The target is adenylate kinase from Bacteroidota, an enzyme that transfers phosphate between adenine nucleotides. Its site includes a glycine-rich loop beside a lysine, a hydrophobic patch and several arginines.

Target sequence: MFYLVVFGPPGAGKGTQSDKIIEKYGFAHISTGDVFRANMQEKTELGILAQDYINKGELVPDALTIDMLIKEVAKFPDAKGVILDGFPRTVPQAEALDQILAGENQKVDLVLQLDVTEKEVRDRIEQRAKVSGREDDQKAAIVERRIGEYFSKTIHVLPYYQQQNKVVSLNGIGDIDQIFDQISSAIDARI

The binder has 64 residues, forming two helices and an acidic tail.

Starting binder: QESIYEEARRRMYLLRQRMAEIRRMMEEAGGGDDAVAAFGEAEIERLMERLADIYAKVFYDDDD

Backbone model:
């Protein structure tokens, strides 16, 4: 199984590029949030354990979440690859993922960075607001918060994988199809 | 402005407090009122589902 992770701030085009990867390569798309909610709703063994942490006001251990992801990946035995969406988001999560995948004789094979500076993301959001006649200050605050979280926390996962020579950085601003051509080349070289 | 984590923690705290209140109501009823027990169990289930959804939105959902 080829494991792919896509990083980028809000508005970088992660979803658009992921959709194109799924279309071209038939990769399974694993949404961590959806997998988590399904385990909770279905009251799986892992879902029951996770609910207990949440009921106590505690964080769910990363190993529990990773077990949910691995079980979901097992549902796609004929897929050549998977896109992990929403995980990892911290260095401890990336370390735990690598350790557990290694126990399955698997690894993260490619990390794509849609490289956009904080200024460029903010400029893109300002331009979008001018076109849309932006009225929802609450949505603006949420987007601003998520930009800050990416550049203060999530971006630090990249050096962890860069040290493993797994990161391909792409200019996240530009023609969608030209960006995808580069993504496709990076996948083809490693799959 | 209140962070999405601070708002989420506050919302999750209130839901846990509501669940604790419902459990106290069920204990005070002494188990002899099936309607109170059924209501309490159903409401706790709904609140647990809301807790899990908020958690997933904060820690695992990704915006494009």
């Amino acid at each position: 199984m080829f494991y792919l992770v896509v990083f980028g701030p809000p508005g970088a085009g992660k979803g658009t590029q992921s959709d194109k990867i799924i279309e071209k390569y038939g990769f399974a798309h694993i949404s961590t949030g959806d997998v988590f909610r399904a385990n909770m709703q279905e009251k799986t063994e892992l879902g029951i354990l996770a609910q207990d942490y949440i009921n106590k006001g505690e964080l769910v251990p990363d190993a529990l979440t990773i077990d949910m992801l691995i079980k979901e990946v097992a549902k796609f035995p004929d897929a050549k690859g998977v896109i992990l969406d929403g995980f990892p988001r911290t260095v401890p999560q990336a370390e735990a993922l690598d350790q557990i995948l290694a126990g399955e004789n698997q690894k993260v094979d490619l990390v794509l960075q849609l490289d956009v500076t904080e200024k460029e993301v903010r400029d893109r959001i300002e331009q979008r607001a001018k076109v849309s006649g932006r009225e929802d200050d609450q949505k603006a605050a949420i987007v601003e918060r998520r930009i800050g979280e990416y550049f203060s926390k999530t971006i630090h996962v990249l050096p962890y994988y860069q040290q493993q020579n797994k990161v391909v950085s792409l200019n996240g601003i530009g023609d969608i199809d030209q960006i995808f051509d580069q993504i496709s080349s990076a996948i083809d070289a490693r799959i | 402005q209140e962070s999405i984590y601070e708002e989420a923690r506050r919302r999750m705290y209130l839901l846990r407090q509501r669940m604790a209140e419902i459990r106290r109501m069920m204990e005070e009823a002494g188990g002899g009122d099936d309607a109170v027990a059924a209501f309490g169990e159903a409401e706790i289930e709904r609140l647990m589902e809301r807790l899990a959804d908020i958690y997933a939105k904060v820690f695992y959902d990704d915006d494009d």

Each variant makes swaps in the template, the best binder so far. Every structure, and every gain, loss or tie, is calculated rather than measured.

## Positions 48 and 60

What do Met48Leu and Tyr60Glu do? Predicted affinity decreases. Leu48 only grazes the target's Gln51 and Asn55. Tyr60 lies against target Thr32, Phe36 and Phe87 and hydrogen-bonds to Thr65, whereas Glu60 pairs with target Arg37 but approaches the negative Asp34. Vacating the ring's pocket probably contributes.

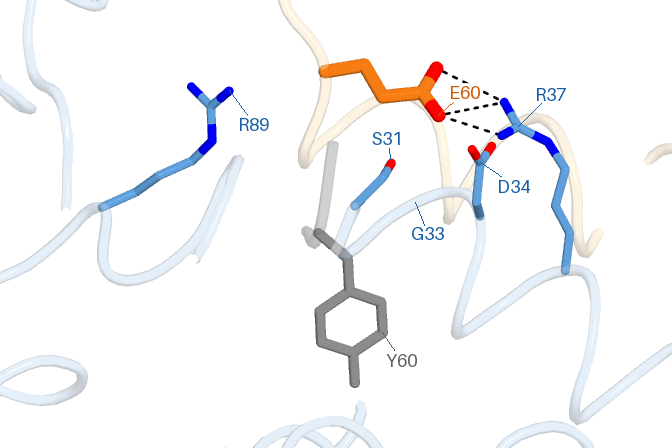
Tyr60Glu near target Asp34 and Arg37, with the old binder overlaid on the new pose: old side chain gray, new orange, target residues blue. These views use one predicted model apiece and draw its polar contacts as dashes; the text counts only contacts that most of the models share.

## Positions 56 and 61

How about Ala56Val with Asp61Asn? The modelled interaction holds steady. Val56 adds contact with target Gly33 and Phe36, while Asn61 loses the salt bridge to target Arg37 but keeps the backbone hydrogen bond to Arg89. Gain and loss may cancel.

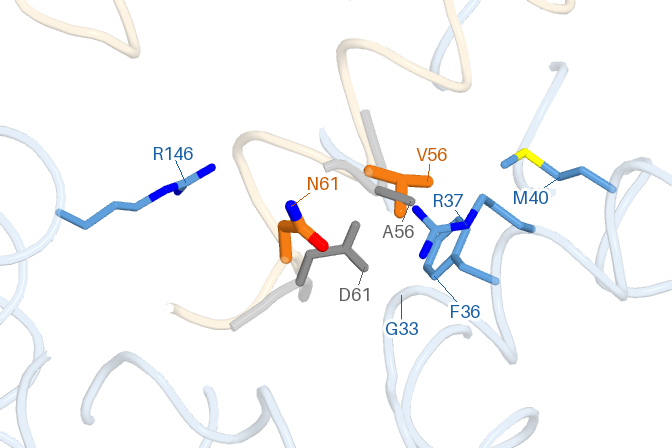
Ala56Val and Asp61Asn with target Gly33, Phe36 and Arg37.

## Positions 45 and 63

Where do Glu45Asp and Asp63Pro lead? Predicted affinity increases, and this variant becomes the template. The shorter Asp45 retains the salt bridge to target Lys43. Pro63 gives up one to target Arg146 but still rests against it. Proline may usefully stiffen the tail, though neither swap is tested alone.

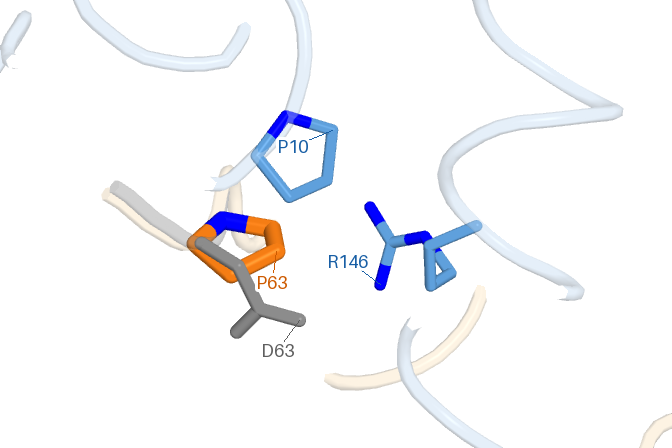
Asp63Pro beside target Pro10 and Arg146.

## Positions 4 and 5

Do Ile4Met and Tyr5Arg matter in the first helix? Predicted affinity is about the same. Met4 touches target Arg145, as isoleucine does. Arg5 gains a salt bridge to target Glu149, perhaps offset by the nearby positive charges of Arg89, Arg145, Arg146 and Lys153.

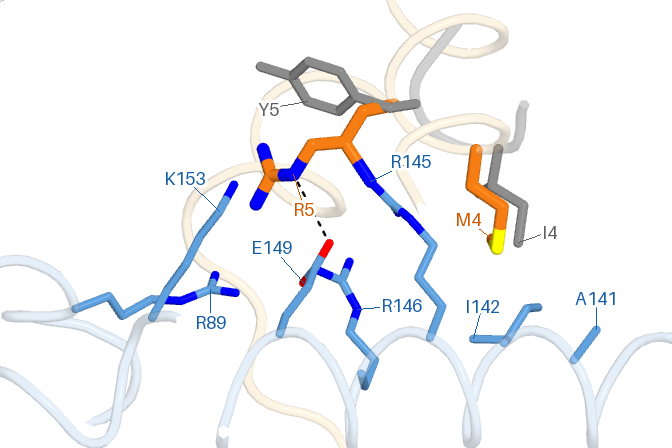
Ile4Met and Tyr5Arg among target Arg145, Arg146, Glu149 and Lys153.

## Positions 49 and 64

What follows from Glu49Arg and Asp64Glu? The calculation has no clear preference. Despite its reversed charge, Arg49 still meets target Gln41. Asp64 hydrogen-bonds to the target backbone at Gly11, Lys14 and Gly15, while the longer Glu64 merely brushes that loop. The contacts leave unclear why this costs so little.

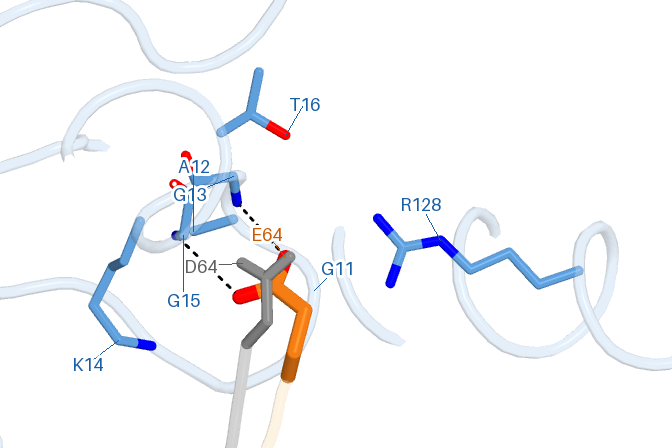
Asp64Glu by the target stretch from Gly11 to Thr16.

## Positions 2 and 56

How do Glu2Tyr and Ala56Asn fare? The variant is expected to be a weaker binder. Position 2 has no lasting target contact either way. Asn56 hydrogen-bonds to the backbone of target Gly33 but loses alanine's contact with Arg37, and binder Asp53 loses its salt bridge to that arginine. The larger side chain may disturb this pairing.

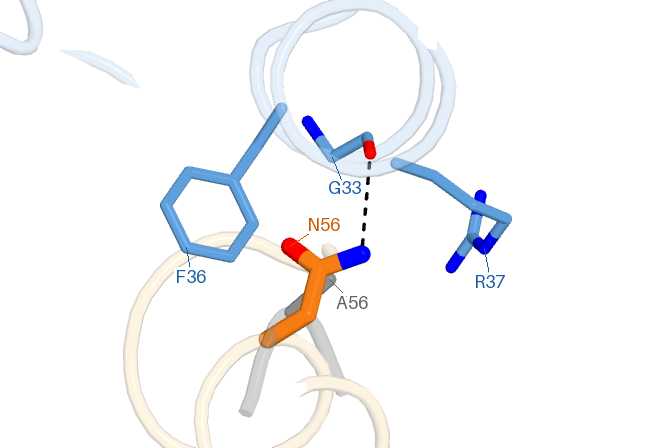
Ala56Asn beside target Gly33, Phe36 and Arg37.

## Positions 16 and 56

And Arg16Asn with Ala56Ile? The modelled interaction gets much weaker. Asn16 keeps contact with target Asn55. Ile56 adds contact with target Phe36, but binder Asp45 and Asp53 lose their salt bridges to target Lys43 and Arg37. Given valine's earlier tie, position 56 may have room for only a little growth.

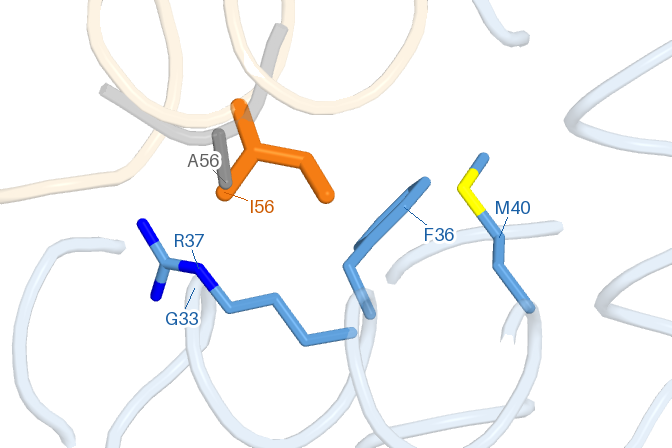
Ala56Ile with target Gly33, Phe36, Arg37 and Met40.

## Positions 49 and 64 again

What happens with Glu49Val and Asp64His? Predicted affinity hardly moves. Val49 preserves the contact with target Gln41. His64 keeps the backbone hydrogen bond to target Gly11 but drops those to Lys14 and Gly15. Neither acid appears essential in this template.

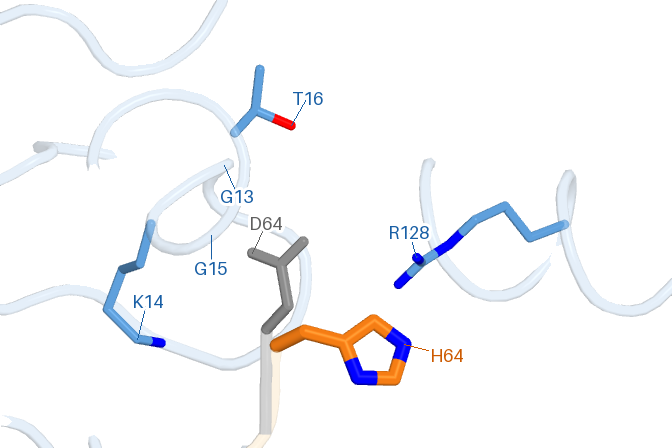
Asp64His near target Gly13, Lys14 and Gly15.

## Positions 48 and 49

Do Met48Asn and Glu49Asn shift the balance? The variant is about as likely to bind, by the model. Asn48 keeps methionine's contact with target Gln51 but loses Met40, and Asn49 only skims target Met40 and Gln41. This stretch seems tolerant of smaller polar side chains.

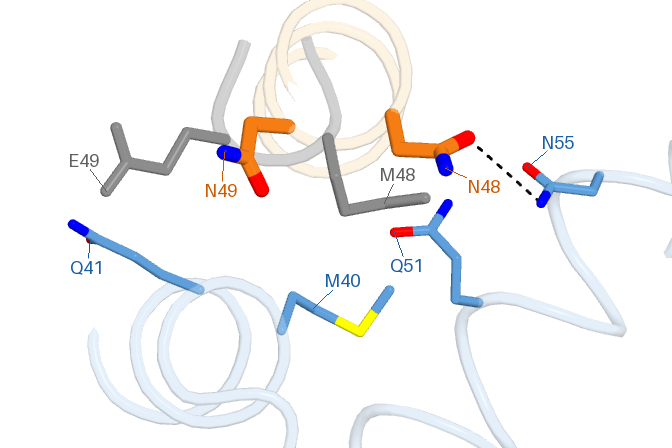
Met48Asn and Glu49Asn facing target Met40, Gln41 and Gln51.

## Positions 16 and 63

What comes of adding rings with Arg16Phe and Pro63Phe? Modelled binding stays level. Phe16 extends beyond target Asn55 to Gln51 and Ile54. Phe63 keeps target Arg146 and adds Pro10, Lys139, Ile142 and Val143. Wider contact alone does not guarantee a predicted gain.

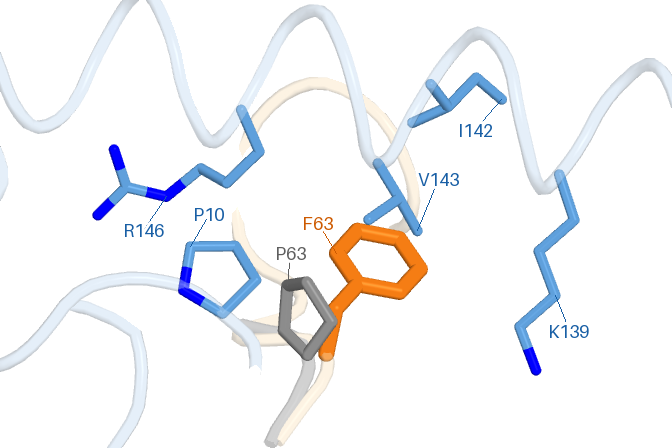
Pro63Phe among target Pro10, Lys139, Ile142, Val143 and Arg146.

## Positions 51 and 59

How does the model treat Leu51Ala and Phe59Met? The pair is disfavored by the calculation. Ala51 scarcely reaches target Ile54, which leucine covers. Met59 keeps the backbone hydrogen bond to target Arg89 but loses the ring's contact with Leu59. Thinner hydrophobic packing at either spot is a plausible cause.

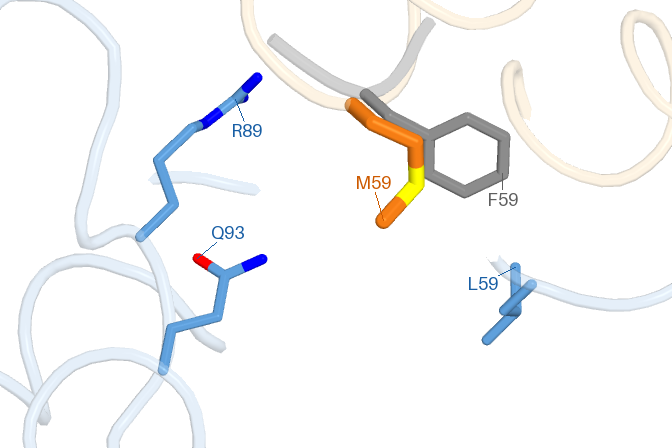
Phe59Met near target Leu59 and Arg89.

## Positions 28 and 58

What about Glu28Arg and Val58Ala? Expected affinity is essentially unchanged. Position 28 stays clear of the target. Val58 only grazes target Arg89, whereas the Ala58 backbone hydrogen-bonds to Arg89 and Arg146, and binder Lys57 also bonds to Arg146. Why these bonds bring no gain is unclear.

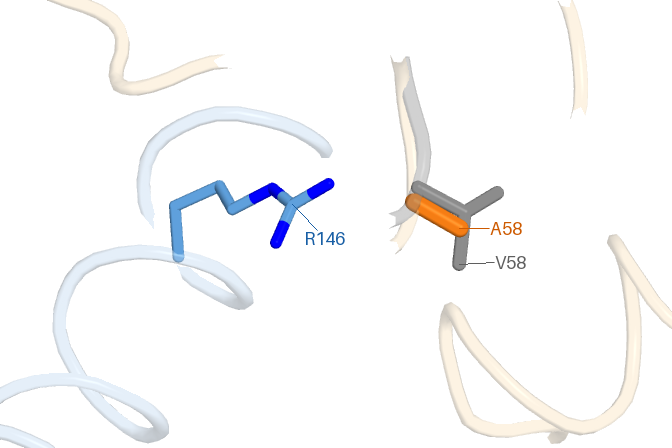
Val58Ala beside target Arg146.

## Positions 53 and 61

What is the effect of Asp53Ser and Asp61Gly? The variant is less likely to bind, by the model. Both salt bridges to target Arg37 disappear, as do position 61's backbone bond to target Arg89 and binder Asp62's bridge to target Lys14. Since the Asp61Asn variant ties, leaving Arg37 unpaired or loosening the tail with glycine may be the trouble.

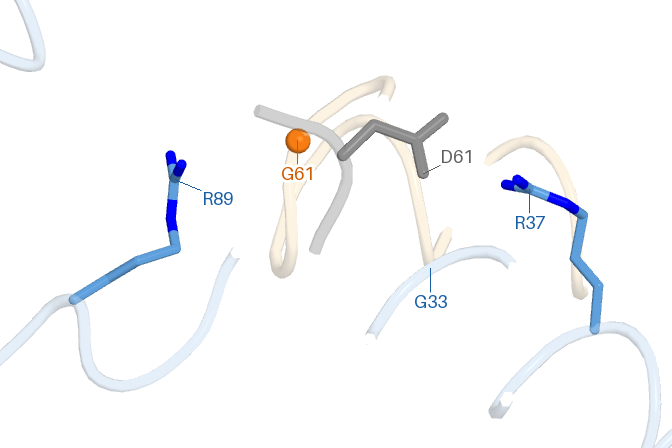
Asp61Gly near target Gly33, Arg37 and Arg89.

## Positions 49 and 58

What if Glu49Asn joins Val58Ala? The modelled interaction gets stronger, and both swaps enter the template. Asn49 loosens the contact with target Gln41, while the backbones of binder Lys57 and Ala58 bond to target Arg146. In the binder's first helix, Ile4 gains target Arg146 and Tyr5 gains Glu149. Alanine may let the helix settle closer, but each swap ties in another pairing, so neither earns sole credit.

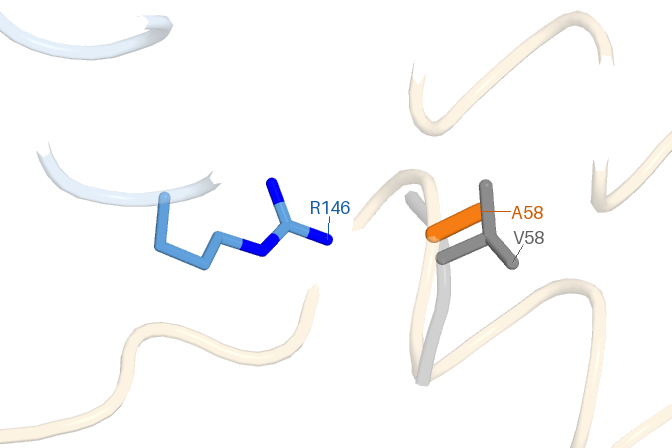
Val58Ala, in the variant carrying Glu49Asn, beside target Arg146.

## Positions 19 and 64

What do Met19Arg and Asp64Gln bring? Predicted affinity decreases sharply. Arg19 makes fuller contact with target Asn55, but Gln64 loses aspartate's hydrogen bonds to the target's glycine-rich loop, and binder Ala58 loses its bond to target Arg146. Glutamate and histidine at 64 are tolerated in the earlier template, so losing aspartate may not explain everything; Arg19 or a shifted pose could contribute.

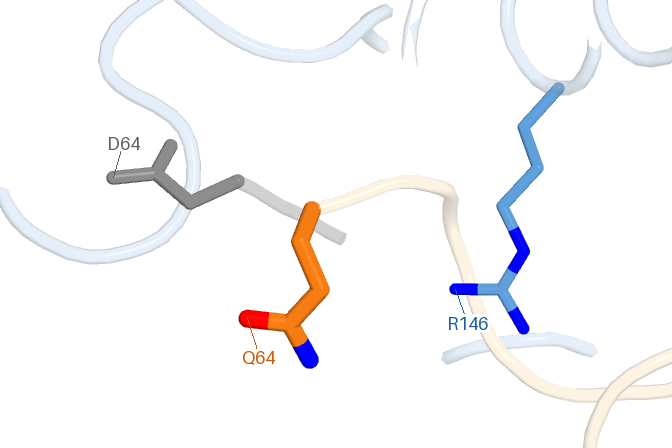
Asp64Gln near target Arg146, with the old binder overlaid on the new pose.

## What the target wants

The best design carries Glu45Asp, Glu49Asn, Val58Ala and Asp63Pro. It is expected to be a much stronger binder than the start, and its interface is modelled with confidence.

Final binder: QESIYEEARRRMYLLRQRMAEIRRMMEEAGGGDDAVAAFGEAEIDRLMNRLADIYAKAFYDDPD

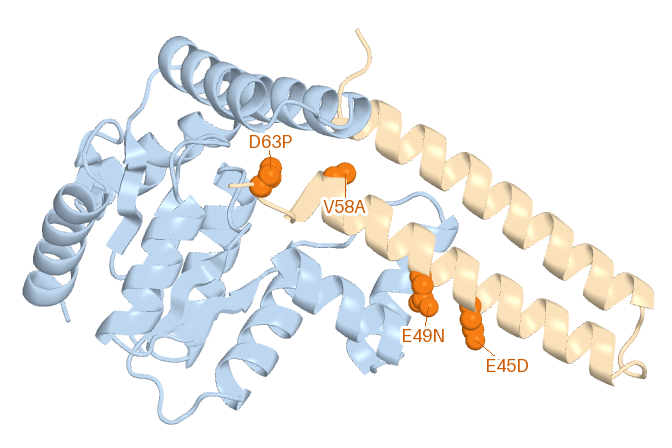
The whole final complex, with the target pale blue, the binder pale orange and side chains that differ from the start as orange spheres.

The predictions favor a hydrophobic face of binder Leu51, Tyr55, Phe59 and Tyr60 against target Phe36, Ile54, Leu59 and Phe87. They favor small residues at binder positions 56 and 58, and acids facing positive charge: binder Asp45 at target Lys43, Asp53 and Asp61 at target Arg37, and Asp62 at target Lys14. In the preferred tail, Pro63 rests on target Arg146 and Asp64 bonds to the glycine-rich loop, though both positions accept some alternatives. Binder position 49 tolerates varied chemistry.

With the caution that swaps come in pairs, the predictions argue against trimming the hydrophobic face, putting asparagine or isoleucine at 56, removing both acids from target Arg37, or combining Arg19 with Gln64.